# Changing a nanobody against an MGMT family protein

The target, an MGMT family protein from Thermoprotei: MAEIIYALVQLIPLGFVTTYGEIAKVLGLSPRYVGKVLSTNRKPIVIPCHRVIMSNRDIGSYTINERKSRYFKRRLLELENVKFTSKGKVSKECIIKLFDVFGG

The starting nanobody binder, numbered sequentially along its chain: QVQLAETGGGLVQPGGARTLSCAASESLSSFLIMGWYRQAPGKPRELVAEIFFDGKTDYGDSLKGRFTISRDNAANTVNLQMNNLAPEDTALYYCNALAIRGLQYVDYWGQGTQVTVSS

Predicted complex (target, then binder):
Amino acid sequence: MAEIIYALVQLIPLGFVTTYGEIAKVLGLSPRYVGKVLSTNRKPIVIPCHRVIMSNRDIGSYTINERKSRYFKRRLLELENVKFTSKGKVSKECIIKLFDVFGG
Amino acid sequence: QVQLAETGGGLVQPGGARTLSCAASESLSSFLIMGWYRQAPGKPRELVAEIFFDGKTDYGDSLKGRFTISRDNAANTVNLQMNNLAPEDTALYYCNALAIRGLQYVDYWGQGTQVTVSS
């Protein structure tokens, strides 16, 4: 199951994000379980889990090795040209609804 | 192997200032992030300041304004200016660098330099 979640995350294009809820909806899983699996990702260069955010468009937590920094996750997304609102939320235009892509 | 060497630690009076320097064994262009962490006895290691390859910076909570990170590409160093030091700033200060090696993020750490703020 973890491999399928990782494969789906690898399909998120540069400059876009999706939510834990969207991945969960596509796979018939809970968003909490999806979050738990992604937190164990040991290959963050290949599996871009930084492109998965919360449903309220908050970027959420991010940990790489010993580094715990929401700022690092934000920097990665900014380098990929993901846009943020003045309140620090990811702009709706950058969010892919995976169920619409794979459901349709 | 990447080596990071901290200098500038020591005893400082309350209200004083100090500059820490971190010399890297590779060009600073080899790193995505360089920064400073600190650890006081019995406390977890915490972020002090970091500087990204594009020059953007981030600081630990309540340290902004007192502490300033900068990088000197000619000297191949990352520097931490600390102002208005207080006893709560007493800690072992570590230089850190994050690089991409192959398909992994790799952290490198210095041995640390002690900063002690006397009363």

Every structure and binding effect described here is a computational prediction, not a measurement.

## Round 1: Phe52Leu, Asp54Asn, Ile100Thr and Leu103Asn

Q: What do these four changes do to the predicted interaction with the target?

A: They loosen it, so the starting sequence remains the working design. In the binder's CDR2 loop, Phe52 rests against the target's helical residues Tyr71, Phe72 and Arg75, while Asp54 forms a salt bridge with Arg75. In CDR3, Ile100 and Leu103 meet the target's Ile45 and Val46. The variant has no reliable pose. Losing a charge and some hydrophobic surface could explain that, but no single change can be blamed.

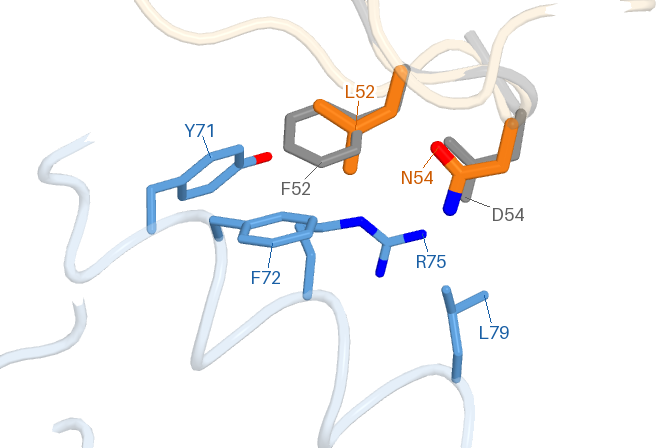
Phe52Leu and Asp54Asn overlaid on the earlier pose near Tyr71, Phe72, Arg75 and Leu79, with old side chains gray, new ones orange and target residues blue. Throughout, dashed lines are the polar contacts of just the one model drawn; the discussion ignores those that don't recur across predictions.

## Round 2: Ile33Leu

Q: Would Ile33Leu make the binder hold the target any differently?

A: No, predicted binding is essentially the same, and the change is not kept. Ile33, in CDR1, touches the target's Arg67 and Phe72, whereas leucine touches only Phe72. The two side chains are equally large and similarly greasy, which may be why the swap matters so little here.

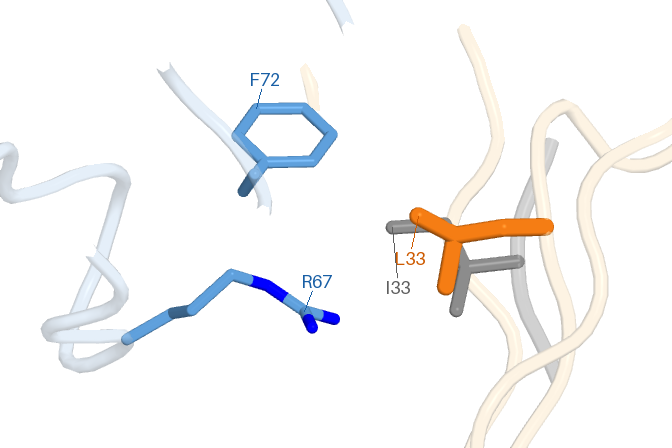
Ile33Leu beside the target's Arg67 and Phe72.

## Round 3: Ile33Trp, Glu50Trp, Phe52Met and Asp107Glu

Q: True or false: these changes strengthen binding to the target?

A: False; predicted binding gets much weaker, and all four are dropped. In the working design, the binder's Glu50 and Asp107 both form salt bridges with the target's Arg67, and Ile33 and Phe52 share its Phe72. The model cannot place the variant with confidence. Two bulky tryptophans might crowd this area, though the lost charge, lost phenyl ring and longer acid could all contribute.

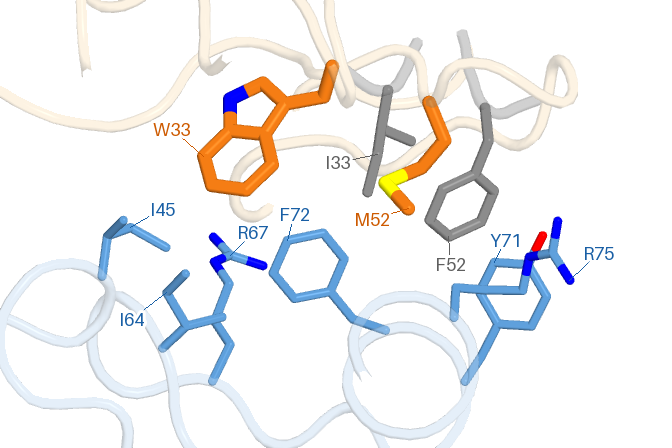
Phe52Met and Ile33Trp among the target's Ile45, Ile64, Arg67, Tyr71, Phe72 and Arg75.

## Round 4: Tyr105Leu

Q: Is Tyr105Leu tolerated without loss of affinity?

A: No, predicted affinity falls, so tyrosine stays. This CDR3 residue lies against the target's Pro44, Ile45, Ile64 and Phe72, and makes a backbone hydrogen bond with Asn65. With leucine, no dependable pose emerges. Being hydrophobic is apparently not enough: it may take a broad, flat ring to span this patch.

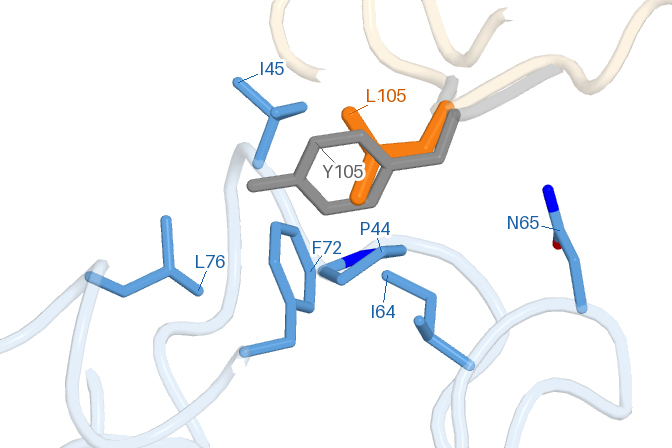
Tyr105Leu with the target's Pro44, Ile45, Ile64, Asn65, Phe72 and Leu76.

## Round 5: Thr57Val

Q: Following Thr57Val, how does the binder compare with the working design?

A: It is expected to bind comparably, and the working design stands. Thr57, in CDR2, hydrogen bonds to the target's Tyr71 through its backbone, and valine does the same. Trading a side-chain hydroxyl for a methyl leaves the backbone available, which probably explains the indifference.

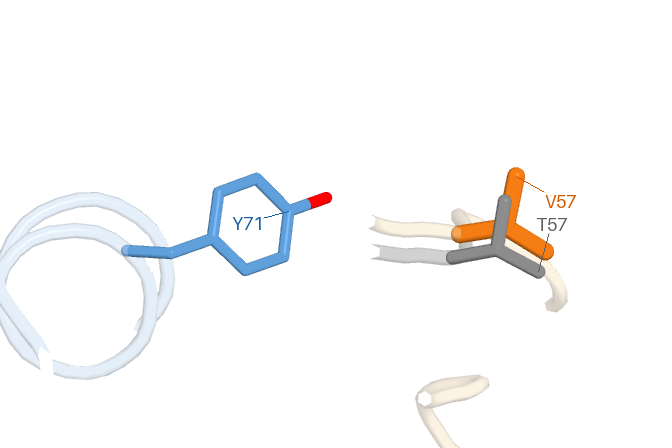
Thr57Val next to the target's Tyr71.

## Round 6: Leu32Ile, Phe52Tyr, Thr57Ser and Asp58Asn

Q: What does this set do to the modelled interaction?

A: It tightens it, and the variant becomes the working design. In CDR1, Ile32 settles against the target's Phe72, which Leu32 only grazed. In CDR2, Tyr52 keeps the aromatic ring and its contacts with the target's Tyr71, Phe72 and Arg75. Asn58 leans on Tyr71 as aspartate did, while Ser57 loses the backbone hydrogen bond and just brushes that residue. Closer packing may help, but the credit belongs to the group.

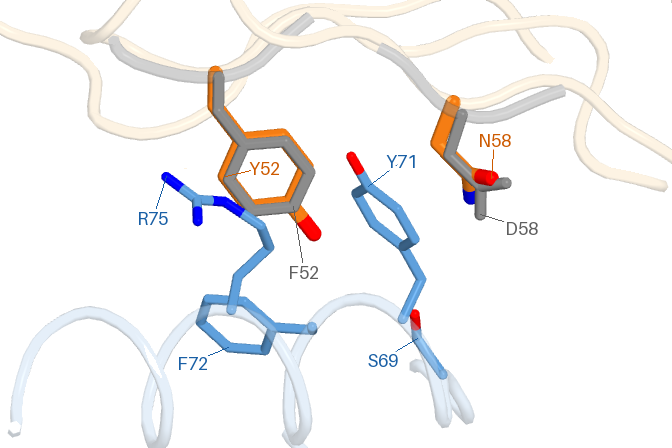
Phe52Tyr and Asp58Asn near the target's Ser69, Tyr71, Phe72 and Arg75.

## Round 7: Asp54Asn

Q: Would Asp54Asn on its own alter how the binder holds the target?

A: Yes, it is predicted to bind far more weakly, so aspartate stays. The binder's Asp54 pairs with the target's positively charged Arg75. Asparagine has nearly the same shape but no charge, and the variant lacks a trustworthy pose. That points to the salt bridge as an anchor, and suggests this change contributed to the result in round 1.

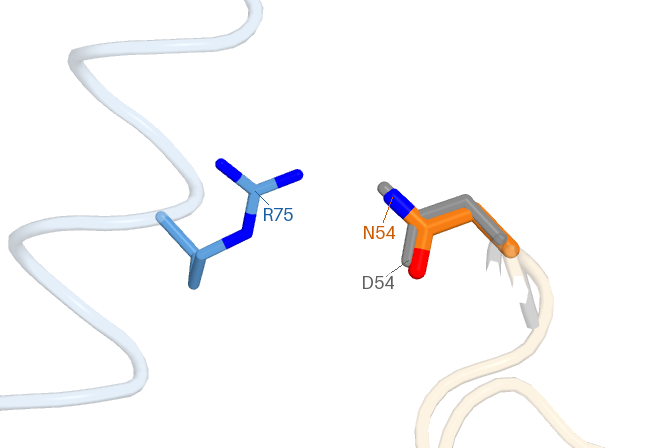
Asp54Asn beside the target's Arg75.

## Round 8: Ile33Leu

Q: True or false: Ile33Leu strengthens binding in the current working design?

A: True, predicted binding improves, and Leu33 is carried forward. Both side chains contact the target's Phe72. Elsewhere, the binder's Asp107 gains packing against the target's Asn65, but Ile32 eases off Phe72, and Glu50 and Asn96 lose their salt bridge and hydrogen bond to the target's Arg67. These contacts do not explain the gain. The same swap was neutral in round 2, so its effect seems to depend on the surrounding sequence.

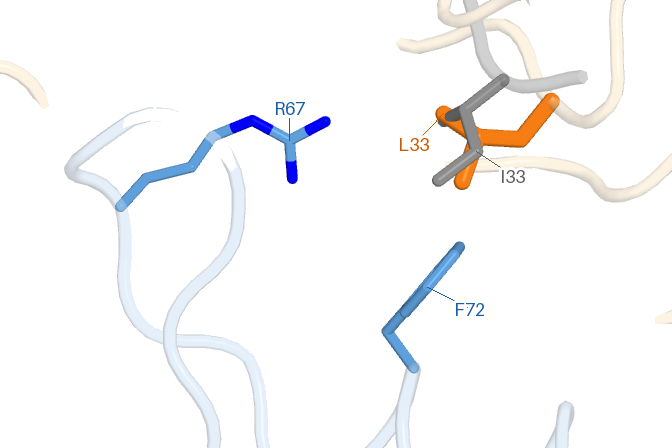
Ile33Leu with the target's Arg67 and Phe72.

## Round 9: Leu33Met, Asn58Thr, Leu103Lys and Asp107Glu

Q: Can the binder take these four changes without losing affinity?

A: No, predicted affinity drops sharply, and none is kept. The original residues each have a target partner: Leu33 has Phe72, Asn58 has Tyr71, Leu103 has Val46, and Asp107 has Asn65 and Arg67. The variant's placement is uncertain. Lysine may sit poorly beside a valine, and glutamate may overreach its partners, but the effects cannot be separated.

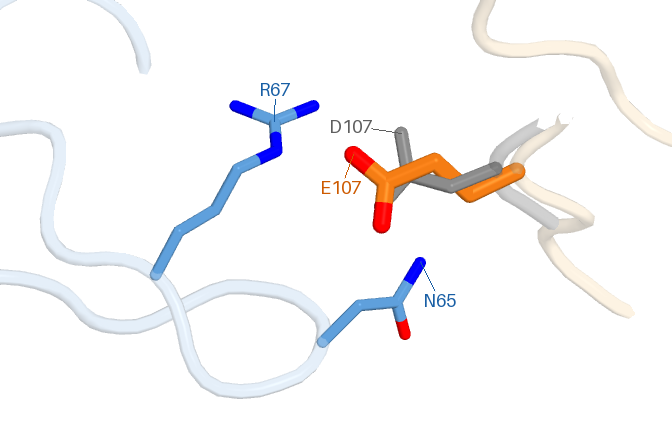
Asp107Glu overlaid on the earlier pose, near the target's Asn65 and Arg67.

## Round 10: Ile32Thr, Phe53Ala, Ser57Asp and Ile100Arg

Q: With these changes, how does the binder compare with the working design?

A: It is predicted to bind much worse, and the set is discarded. Beforehand, the binder's Phe53 covers the target's Leu79 and Ile100 meets its Ile45. Ile32 skims the target's Phe72, and Ser57 by now has a backbone hydrogen bond to its Tyr71. No convincing pose is found afterwards. Stripping a ring from one hydrophobic contact and putting a charge at another are plausible causes, though neither is isolated.

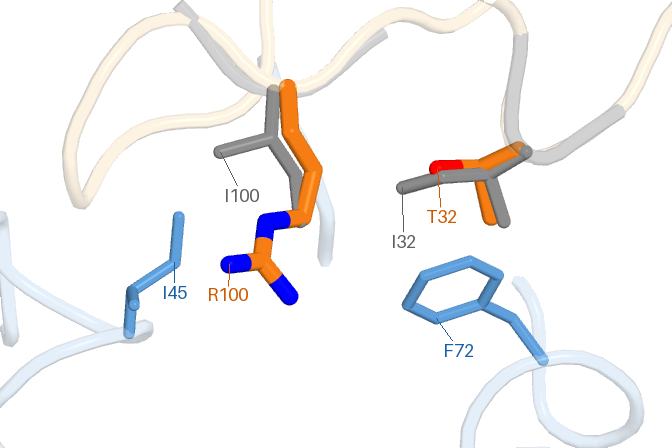
Ile100Arg and Ile32Thr overlaid on the earlier pose, with the target's Ile45 and Phe72.

## Round 11: Leu103Asn

Q: What does Leu103Asn do to the predicted interaction?

A: Nothing notable; the interaction holds, and the working design keeps leucine. Leu103 contacts only the target's Val46. Asparagine touches both Lys43 and Val46 in that target loop and adds a backbone-to-backbone hydrogen bond with Ile45. Meanwhile, the binder's Ser57 loses its hydrogen bond to the target's Tyr71, and Asp107 its packing against Asn65. The gains and losses may cancel.

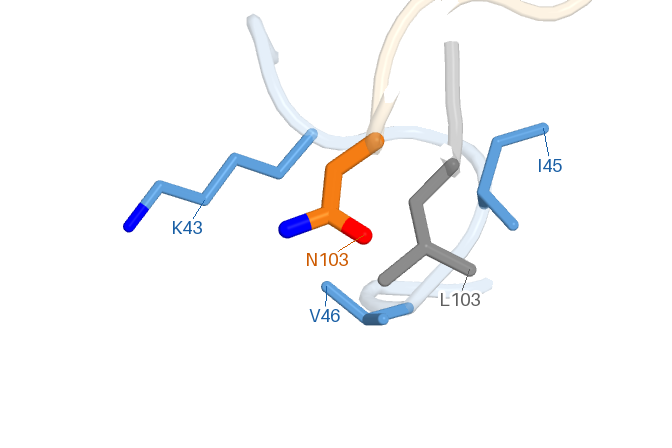
Leu103Asn along the target's Lys43, Ile45 and Val46.

## Round 12: Leu98Arg

Q: Would Leu98Arg leave the binder binding any differently?

A: Yes, far more weakly in the prediction, so leucine stays. Leu98, in CDR3, nestles against the target's Ile64 and Phe72. Arginine leaves the model without a credible pose. A long, charged side chain probably pays heavily for entering this oily spot, especially with the target's own Arg67 nearby.

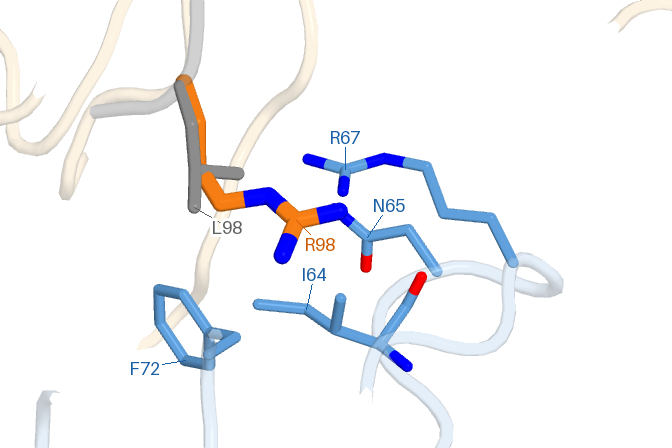
Leu98Arg overlaid on the earlier pose, among the target's Ile64, Asn65, Arg67 and Phe72.

## Round 13: Leu103Thr

Q: True or false: Leu103Thr strengthens binding?

A: True, computed binding improves, and Thr103 joins the working design. Like asparagine, threonine adds contact with the target's Lys43, keeps Val46 and makes the backbone hydrogen bond with Ile45. The binder's Asp107 again loses its packing against the target's Asn65, but this time Ser57 keeps its hydrogen bond. That difference may account for threonine's advantage, as may its branched shape, which suits an extended backbone.

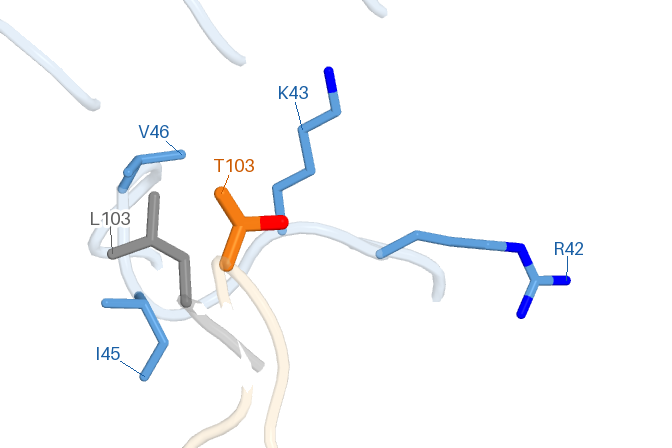
Leu103Thr along the target's Arg42, Lys43, Ile45 and Val46.

## Round 14: Asn58Gly

Q: Is Asn58Gly tolerated without loss of affinity?

A: No, much of the predicted affinity is lost, and the change is dropped. The binder's Asn58 presses against the target's Tyr71, which glycine hardly reaches. The binder's Leu98 also loses contact with the target's Ile64. Removing the side chain likely leaves Tyr71 less supported, and glycine's flexibility may loosen this end of CDR2.

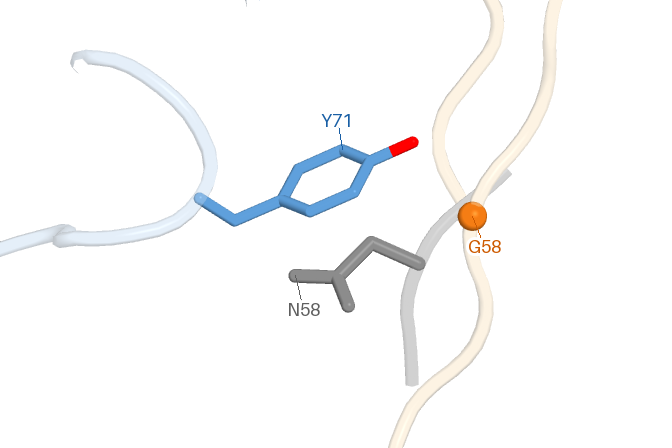
Asn58Gly beside the target's Tyr71.

## Round 15: Asn58Tyr

Q: Following Asn58Tyr, how does the binder compare with the working design?

A: It is expected to bind worse, so asparagine stays. Tyrosine keeps the contact with the target's Tyr71 and extends to Arg75. The binder's Leu47 and Tyr59 also pick up contacts with Tyr71, and its Asp61 forms a salt bridge with the target's Arg70. However, the binder's Tyr52 comes away from Tyr71. The large ring may displace a packing arrangement worth more than everything it adds.

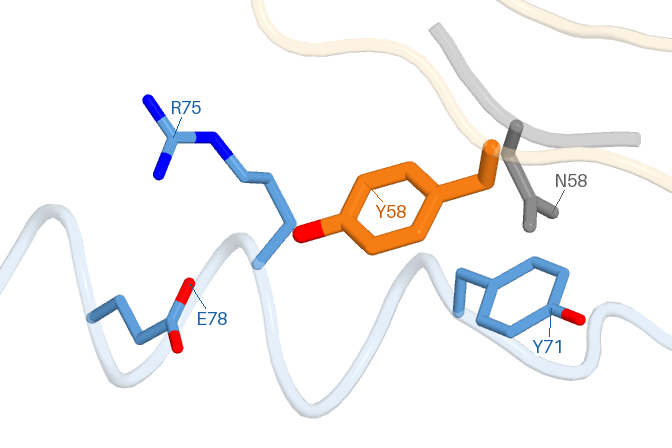
Asn58Tyr near the target's Tyr71, Arg75 and Glu78.

## Round 16: Glu50Tyr

Q: What does Glu50Tyr do to the modelled interaction?

A: It loosens it greatly, and glutamate is retained. The binder's Glu50 now only skirts the target's Ser69 and Tyr71. Tyrosine lies against the target's Arg67, and the whole pose shifts. The binder's Leu33 leaves Phe72, Tyr52 leaves Arg75, and Phe53 trades Leu79 for Phe72. The added bulk seems to push the binder off its seat on the target helix, and losing an acid near Arg67 may also matter.

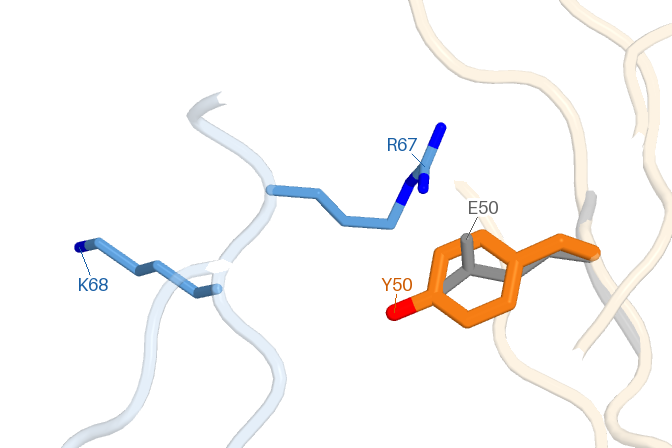
Glu50Tyr near the target's Arg67 and Lys68, with the old binder overlaid on the new pose.

## Round 17: Asp107Tyr

Q: Would Asp107Tyr change how the binder holds the target?

A: Yes, it is predicted to bind much more weakly, so aspartate stays. Asp107, in CDR3, hydrogen bonds to the target's Asn65 and forms a salt bridge with Arg67. Tyrosine makes no consistent contact with the target. A large neutral ring evidently cannot stand in for a compact acid that serves two partners.

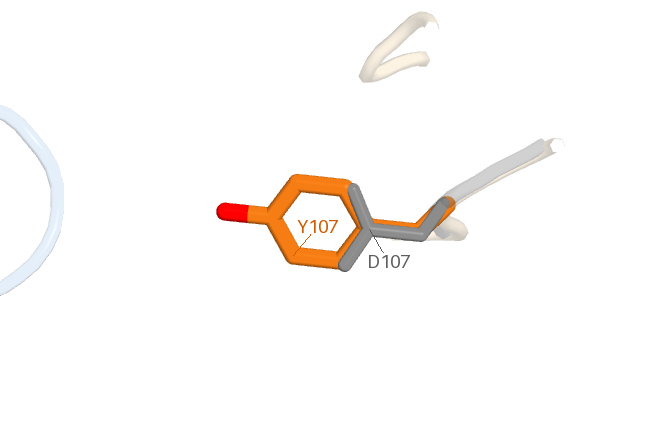
Asp107Tyr, with the old binder overlaid on the new pose and no target residue close enough to draw.

## Round 18: Leu98Val, Gly102Arg, Tyr105Val and Asp107Glu

Q: True or false: these CDR3 changes strengthen binding?

A: False; predicted binding gets far weaker, and the working design stands. The binder's Leu98 and Tyr105 share the target's Ile64 and Phe72, Gly102 grazes its Ile45, and Asp107 holds its Asn65 and Arg67. The variant has no well-defined pose. Two small valines may leave the hydrophobic patch underfilled, in line with round 4, but the arginine and glutamate could contribute too.

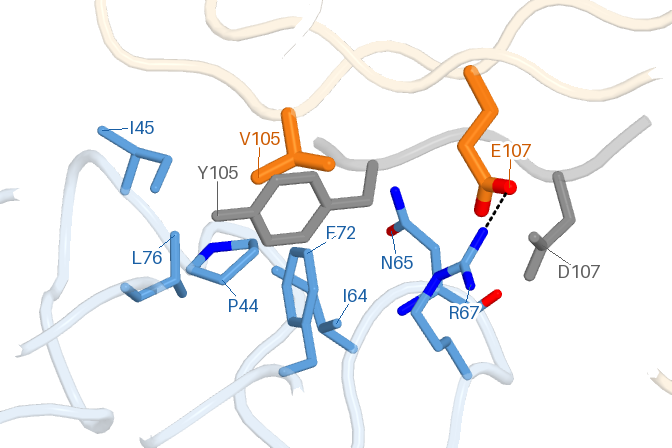
Tyr105Val and Asp107Glu with the target's Pro44, Ile45, Ile64, Asn65, Arg67, Phe72 and Leu76.

## The resulting design

The best design overall comes from round 13 and carries Leu32Ile, Ile33Leu, Phe52Tyr, Thr57Ser, Asp58Asn and Leu103Thr. It is predicted to bind far better than the start, with a confidently modelled interface.

Its sequence: QVQLAETGGGLVQPGGARTLSCAASESLSSFILMGWYRQAPGKPRELVAEIYFDGKSNYGDSLKGRFTISRDNAANTVNLQMNNLAPEDTALYYCNALAIRGTQYVDYWGQGTQVTVSS

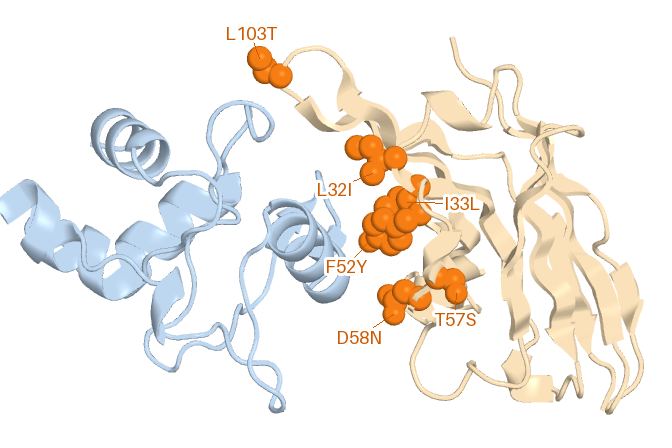
The whole final complex, with the target pale blue, the binder pale orange and side chains that differ from the start as orange spheres.

## What this target wants from a binder

The predictions favor short acids facing two target arginines: the binder's Asp54 at Arg75, and Asp107 at Arg67 and neighboring Asn65. The binder's framework residue Tyr37 also hydrogen bonds to Arg67.

They favor hydrophobic cover for the target's Pro44, Ile45, Ile64 and Phe72, supplied by the binder's Leu33, Leu98, Ile100 and aromatic Tyr105. Along the target helix, the binder's Tyr52 spans Tyr71, Phe72 and Arg75, Phe53 covers Leu79, and a mid-sized Asn58 suits Tyr71. The evidence for positions 52, 53 and 100 comes only from contacts and grouped changes.

At the target's loop from Arg42 to Val46, the models prefer threonine at binder position 103, where it bonds backbone to backbone with Ile45. The binder's Gln104 adds a hydrogen bond to the backbone of Arg42.

The predictions argue against replacing either aspartate with a neutral residue, putting arginine at binder position 98, shrinking Tyr105, removing the side chain at 58, or placing a bulky ring at 50 or 58, even when it brings new contacts.